Interviewer: The starting design is a 74-residue minibinder against a SnoaL-like domain-containing protein from Haloferax.

The target sequence: MYPDATYLARQYYTAIDHDGYDMLRNLLDPDFVQQREDMRLDGREEFVSFMRDDRPQKDTRHVIDRYIQSKSDDEIVVRGHLEDSNGGAIFVFLDRFRARDGKLAELKTFTRAPN

The starting binder: MLSNEERVKYFKEFIEEVAEKDFKLLSPKELKEVINEIKEMLEGSSINFGKKKEEFRKKLDELLKEAEELEKKE

Here is the predicted structure of the unmutated complex.
Amino acid sequence: MYPDATYLARQYYTAIDHDGYDMLRNLLDPDFVQQREDMRLDGREEFVSFMRDDRPQKDTRHVIDRYIQSKSDDEIVVRGHLEDSNGGAIFVFLDRFRARDGKLAELKTFTRAPN
Amino acid sequence: MLSNEERVKYFKEFIEEVAEKDFKLLSPKELKEVINEIKEMLEGSSINFGKKKEEFRKKLDELLKEAEELEKKE
Repeated sequence: MYPDATYLARQYYTAIDHDGYDMLRNLLDPDFVQQREDMRLDGREEFVSFMRDDRPQKDTRHVIDRYIQSKSDDEIVVRGHLEDSNGGAIFVFLDRFRARDGKLAELKTFTRAPN
Repeated sequence: MLSNEERVKYFKEFIEEVAEKDFKLLSPKELKEVINEIKEMLEGSSINFGKKKEEFRKKLDELLKEAEELEKKE
């Protein structure tokens, strides 16, 4: 079975939330890019290094509210929020993943303040 | 670091890629859900959109209306 973008996205959040950076690296295309409002992380190794070493808050949890399915197996939109260690919401996110060749190739993230 | 102008441009590109370019890839129901979340992002964002905020609001309302019409045809 060839993993689709939904499967890859689930594994992506699990990897980050459990400090599974080897798992995370294995999910990502070597040329993986994350675009955010405030910066761009270009390349799998840059992204993994940032998530492992440089995040403003590492003691966080992604809470997924919806997986918004596409007719394409290569795209998924995910809406959720990020929680701190006390369960307080840090922000609401909207993530769009694109997959290529069984790996995550692109992530575009938009965030807003929680209500 | 993105400037305020770059952040506004990123928001516009996000709309275009998700709501407009992927229109045929999402069901009308799913497209409505995405458009509504983008509307929430517009209203709750820290980005200073200035005069462009109303332009984006109108654009998202148009996209939502189109998705609603498609949903009725199904």

How does it sit?

Designer: Every structure and outcome here is computed, not measured at the bench. The binder lays two helices across the target's strands. On helix 1, Tyr10, Phe11 and Phe14 gather around target Phe110, while Glu17 and Asp22 form salt bridges with target Arg96. Helix 2 runs from target Ile68 to a patch around target Leu94 and Phe110, where binder Met41 rests. Each substitution is made on the best design so far, the parent.

Interviewer: What does p.Phe14Met do in helix 1?

Designer: It ranks lower than the parent. Phe14 lies against target Leu94, Lys108 and Phe110. With flexible methionine there, the binder cannot be placed reliably, so no new contacts are available to explain the loss.

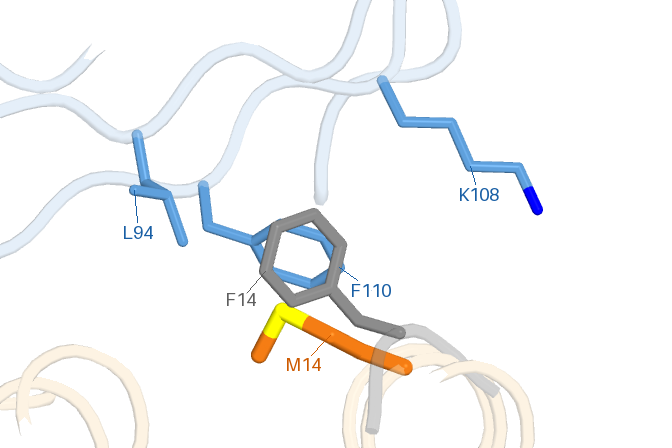
The substitution p.Phe14Met, with the old side chain in gray, the new in orange, and target Leu94, Lys108 and Phe110 in blue. Each close-up shows one of several predicted models, with close polar atoms joined by dashes; the description keeps to bonds found in a majority of the models.

Interviewer: And p.Tyr10Trp, a turn earlier?

Designer: A predicted loss. Tyr10 hydrogen-bonds to the backbone of target Gln35 and Thr109, and touches target Arg36, Glu37 and Phe110. Tryptophan's larger ring may not fit that space, though the variant's placement is too uncertain to tell.

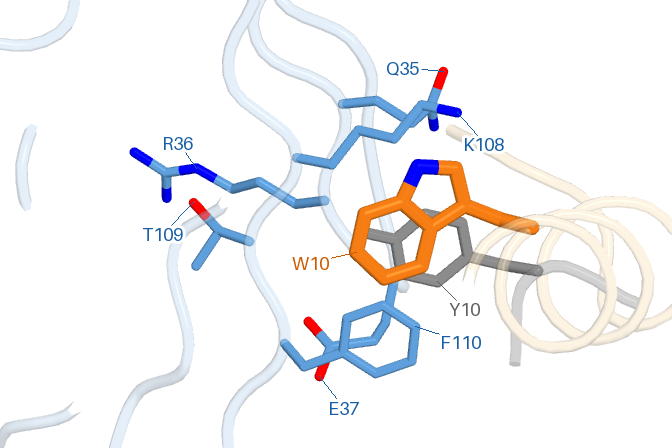
The substitution p.Tyr10Trp near target Gln35, Glu37, Thr109 and Phe110.

Interviewer: What about p.Ser45Met, in the loop after helix 2?

Designer: That design is less likely to bind, by the model. Little Ser45 sits against target Phe110. A longer side chain might crowd that spot or disturb the loop, but no dependable bound arrangement emerges. The starting design remains the parent.

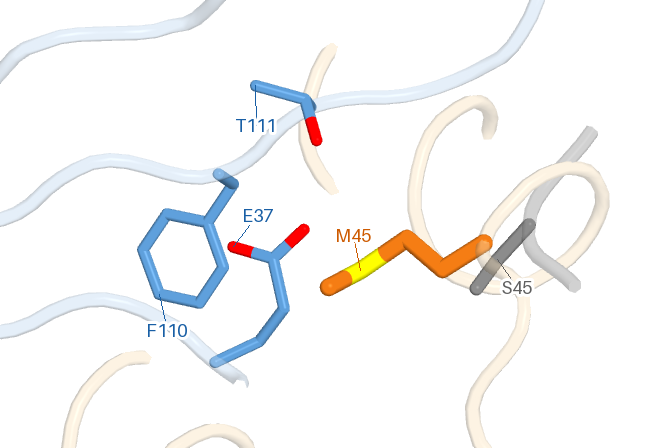
The substitution p.Ser45Met with target Glu37, Phe110 and Thr111.

Interviewer: How does p.Leu26Phe fare, in the loop between these helices?

Designer: It is a large predicted gain and becomes the parent. Leucine reaches only target Ser70, whereas phenylalanine also meets Ile68, Gln69 and Val77. The ring probably covers the hydrophobic patch formed by target Ile68 and Val77, which binder Glu33 and Val34, respectively, now touch too. Binder Arg7 gains contact with target Glu37, while the binder's own Glu37 loses its salt bridge to target Arg112.

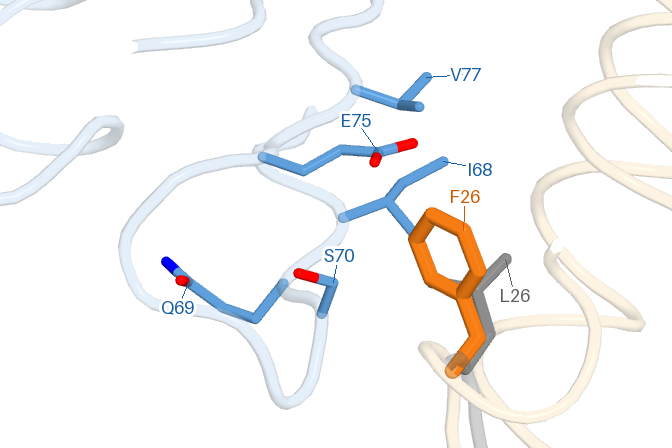
The substitution p.Leu26Phe with target Ile68, Gln69, Ser70 and Val77.

Interviewer: What happens with p.Asp22Pro, late in helix 1?

Designer: It ranks level and is not kept. In this parent, Asp22 pairs with target Arg98 but also lies near the negative target Glu75. Proline makes no lasting contact, so losing an attraction and a repulsion together may cancel out.

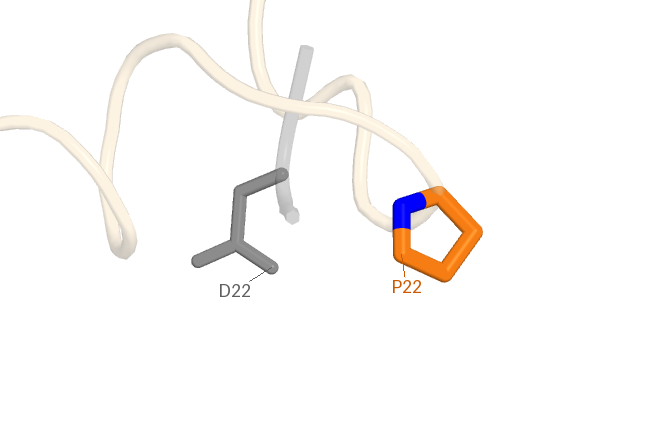
The substitution p.Asp22Pro, with the old binder laid onto the new pose and no target residue close enough to draw.

Interviewer: And p.Met41Trp in helix 2?

Designer: It is expected to reduce affinity. Met41 nestles among target Val92, Phe93, Leu94, Phe110, Thr111 and Arg112. Tryptophan keeps those neighbours and adds hydrogen bonds to the backbone of target Phe110 and Thr111, yet binder Arg7 and Ile47 lose touch with target Glu37. Its bulk may shift the binder at a cost those bonds cannot repay.

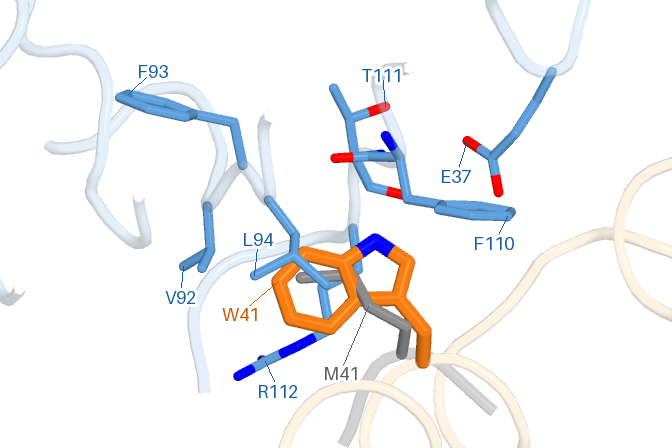
The substitution p.Met41Trp with target Val92, Leu94, Phe110 and Thr111.

Interviewer: What comes of p.Glu33Phe, on the same helix?

Designer: A large predicted loss. Glu33 touches target Ile68, and phenylalanine extends to target Arg66 and Arg79 as well. Some contacts form elsewhere, but binder Val34 leaves target Val77 and binder Ile47 leaves target Glu37. Those positively charged arginines plausibly prefer an acid nearby to a hydrophobic ring.

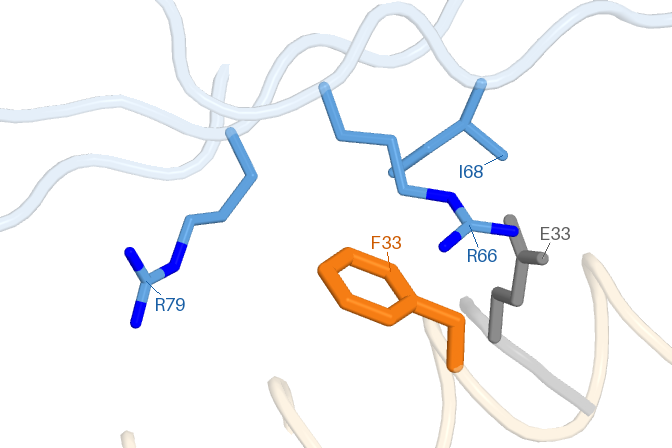
The substitution p.Glu33Phe with target Arg66, Ile68 and Arg79.

Interviewer: How about p.Phe26Val in the connecting loop?

Designer: It ranks lower, so Phe26 stays. Valine touches target Ser70 and Lys71 but gives up Ile68, Gln69 and Val77. Binder Phe23 moves onto part of that surface, while binder Leu25 loses its backbone hydrogen bond with target Lys71. Like leucine, valine seems too small to cover the patch.

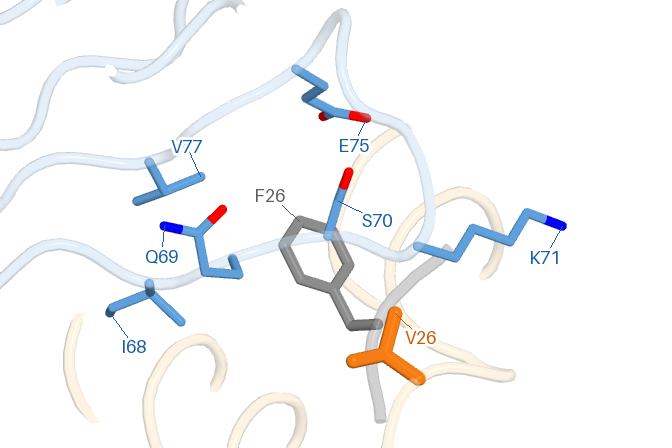
The substitution p.Phe26Val with target Ile68, Ser70, Lys71 and Val77.

Interviewer: What does p.Met41Arg do in helix 2?

Designer: By the model, it makes binding far less likely. Arginine hydrogen-bonds to the backbone of target Phe93, but drops methionine's contacts with target Val92 and Thr111 and brings a positive charge beside target Arg112. Together with tryptophan, it suggests that this largely hydrophobic site prefers an uncharged side chain of moderate size.

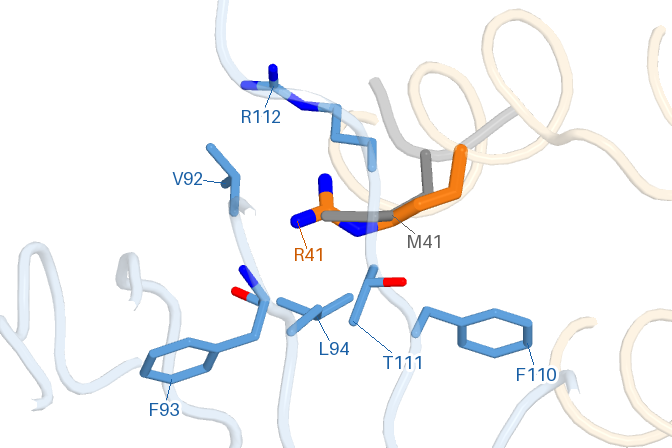
The substitution p.Met41Arg with target Phe93, Leu94, Phe110 and Arg112.

Interviewer: And p.Glu30Asn, early in helix 2?

Designer: It is expected to enhance affinity and is carried forward. Glutamate rests against target Ile68 and Gln69. Asparagine keeps the Ile68 contact and hydrogen-bonds to the Gln69 backbone. Its amide can donate a hydrogen bond, which a carboxylate cannot, and that may account for the gain.

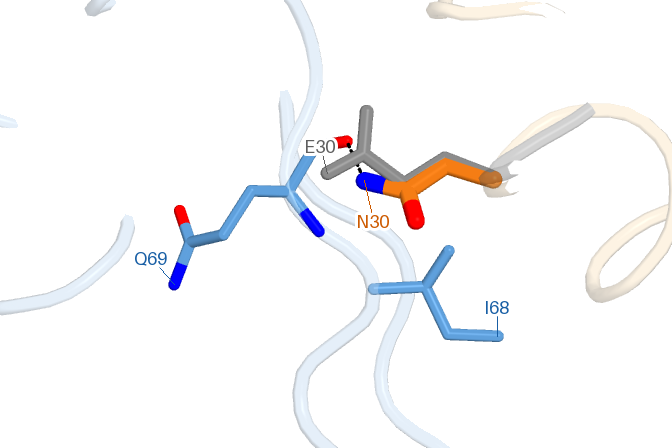
The substitution p.Glu30Asn with target Ile68 and Gln69.

Interviewer: Where does p.Phe14Leu rank?

Designer: About even with the parent, which stays. Here Phe14 contacts target Arg96, Lys108 and Phe110. Leucine keeps only Phe110, and binder Arg7 loses a hydrogen bond to the backbone of target Glu37. The ring's extra reach apparently brings little net benefit.

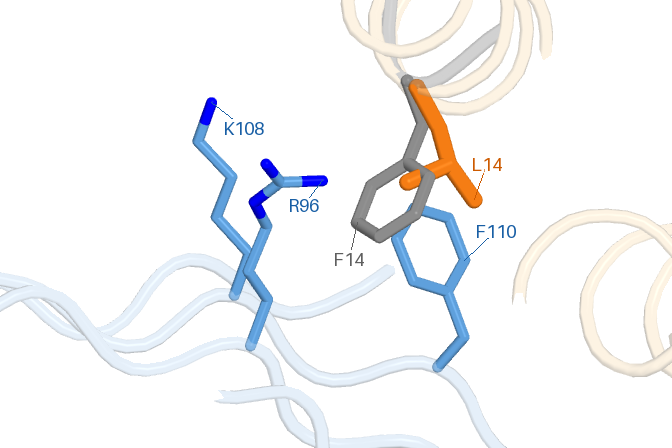
The substitution p.Phe14Leu with target Arg96, Lys108 and Phe110.

Interviewer: What about p.Tyr10Phe in helix 1?

Designer: Predicted binding is essentially unchanged, and Tyr10 stays. Removing the hydroxyl removes the hydrogen bonds to target Gln35 and Thr109, but the ring holds its place and also touches target Lys108. Elsewhere, binder Glu40 gains a salt bridge to target Arg79. Given the tryptophan result, ring size seems to matter more than the hydroxyl.

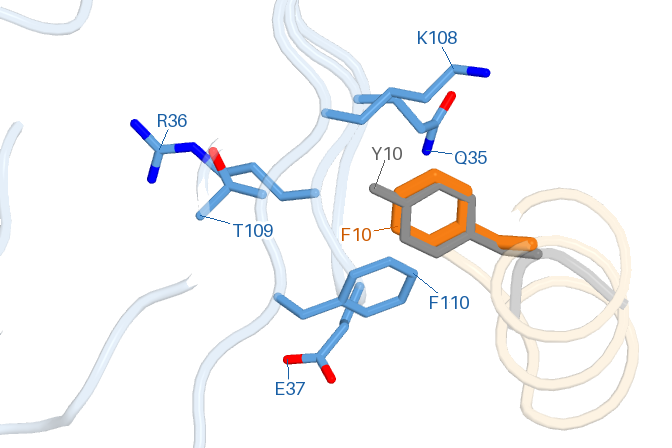
The substitution p.Tyr10Phe with target Gln35, Lys108, Thr109 and Phe110.

Interviewer: And p.Phe14Ala, on the same helix?

Designer: It ranks higher and becomes the parent. Alanine gives up target Arg96 and Lys108 and retains Phe110. Binder Glu40 pairs with target Arg79, and binder Arg7 loses its hydrogen bond to target Glu37. Each of those changes also appears in a design that ranks level, so the contacts don't explain the gain. A small, helix-favoring residue may help, though methionine's loss arises on a different parent, making any size trend tentative.

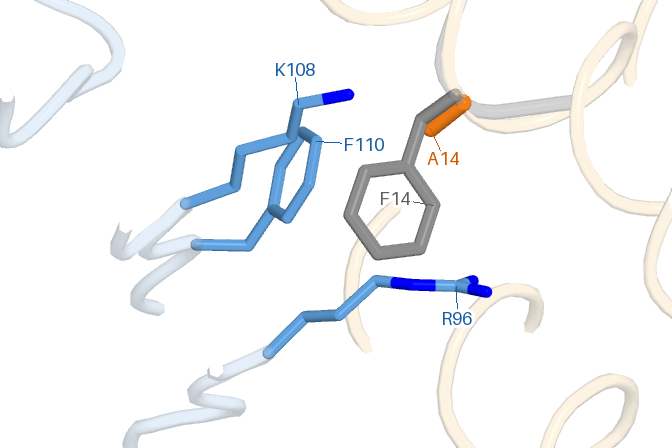
The substitution p.Phe14Ala with target Arg96, Lys108 and Phe110.

Interviewer: How does p.Leu25Met do, at the end of helix 1?

Designer: There is no clear predicted change, so leucine remains. Both residues lie against target Ser70 and Glu75 and hydrogen-bond to target Lys71. That bond joins backbone to backbone, which may be why a similar hydrophobic side chain serves equally well.

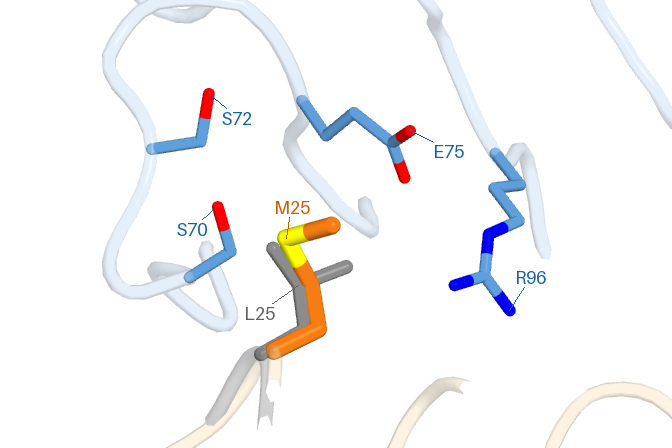
The substitution p.Leu25Met with target Ser70, Ser72, Glu75 and Arg96.

Interviewer: What of p.Ser27Trp, in the adjoining loop?

Designer: It ranks alongside the parent and is not adopted. Serine only grazes target Lys71, while tryptophan spreads over target Gln69, Ser70 and Lys71. Covering this polar loop probably earns little compared with covering a hydrophobic patch.

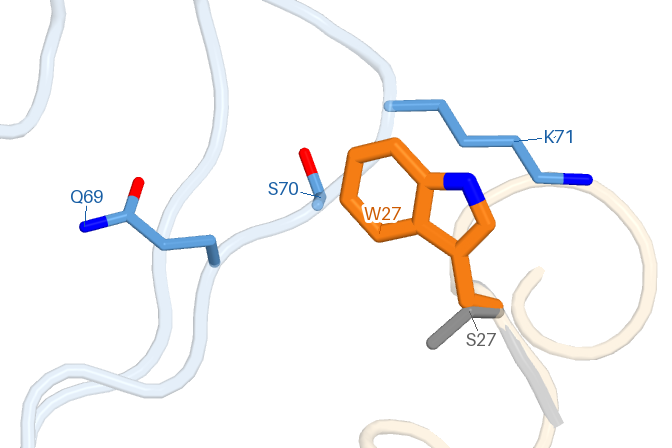
The substitution p.Ser27Trp with target Gln69, Ser70 and Lys71.

Interviewer: And p.Glu17Lys in helix 1?

Designer: Expected affinity is about the same, and Glu17 stays. Glutamate forms salt bridges with target Arg96 and Lys108 but sits near target Glu75. Lysine still touches Arg96, though it now faces like charges in both former partners. Relief from Glu75 may compensate, or these charges may simply contribute little.

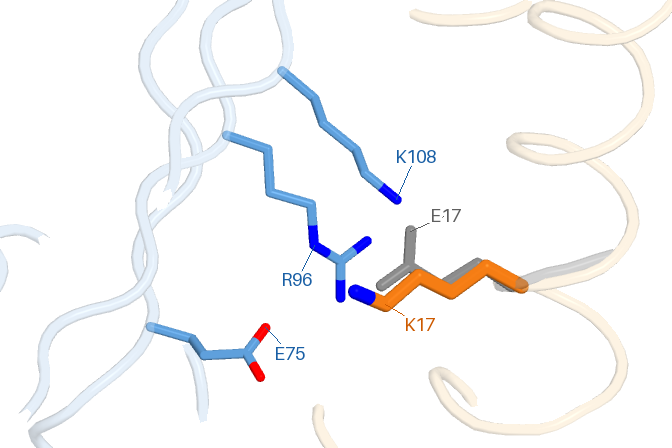
The substitution p.Glu17Lys with target Glu75, Arg96 and Lys108.

Interviewer: Which design ranks highest overall?

Designer: The one carrying p.Leu26Phe, p.Glu30Asn and p.Phe14Ala. It shows a large predicted gain over the start, and its interface is modelled with confidence.

Its sequence: MLSNEERVKYFKEAIEEVAEKDFKLFSPKNLKEVINEIKEMLEGSSINFGKKKEEFRKKLDELLKEAEELEKKE

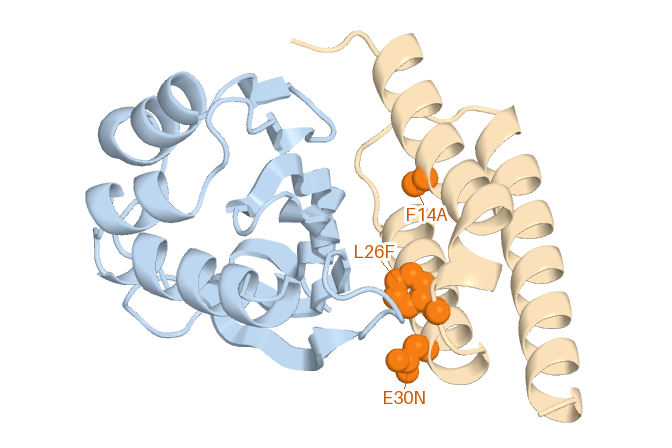
The whole final complex, with the target pale blue, the binder pale orange, and binder Ala14, Phe26 and Asn30 as orange spheres.

Interviewer: So what does this target want from a binder?

Designer: The predictions favor well-fitted cover of the hydrophobic patches on its strands. At target Ile68 and Val77, that means phenylalanine at binder position 26, with asparagine at 30 bonding to the nearby backbone. Around target Leu94 and Phe110, it means methionine at binder position 41, tyrosine or phenylalanine at 10, and alanine at 14. Glutamate is preferred at binder position 33, near target Arg66.

They disfavor smaller aliphatic residues at binder position 26, tryptophan at 10 or 41, methionine at 14 or 45, and especially arginine at 41 or phenylalanine at 33. Binder positions 17, 22, 25 and 27 tolerate the substitutions tried. Extra contacts alone do not assure a predicted gain, so match each side chain's size and charge to the surface it faces.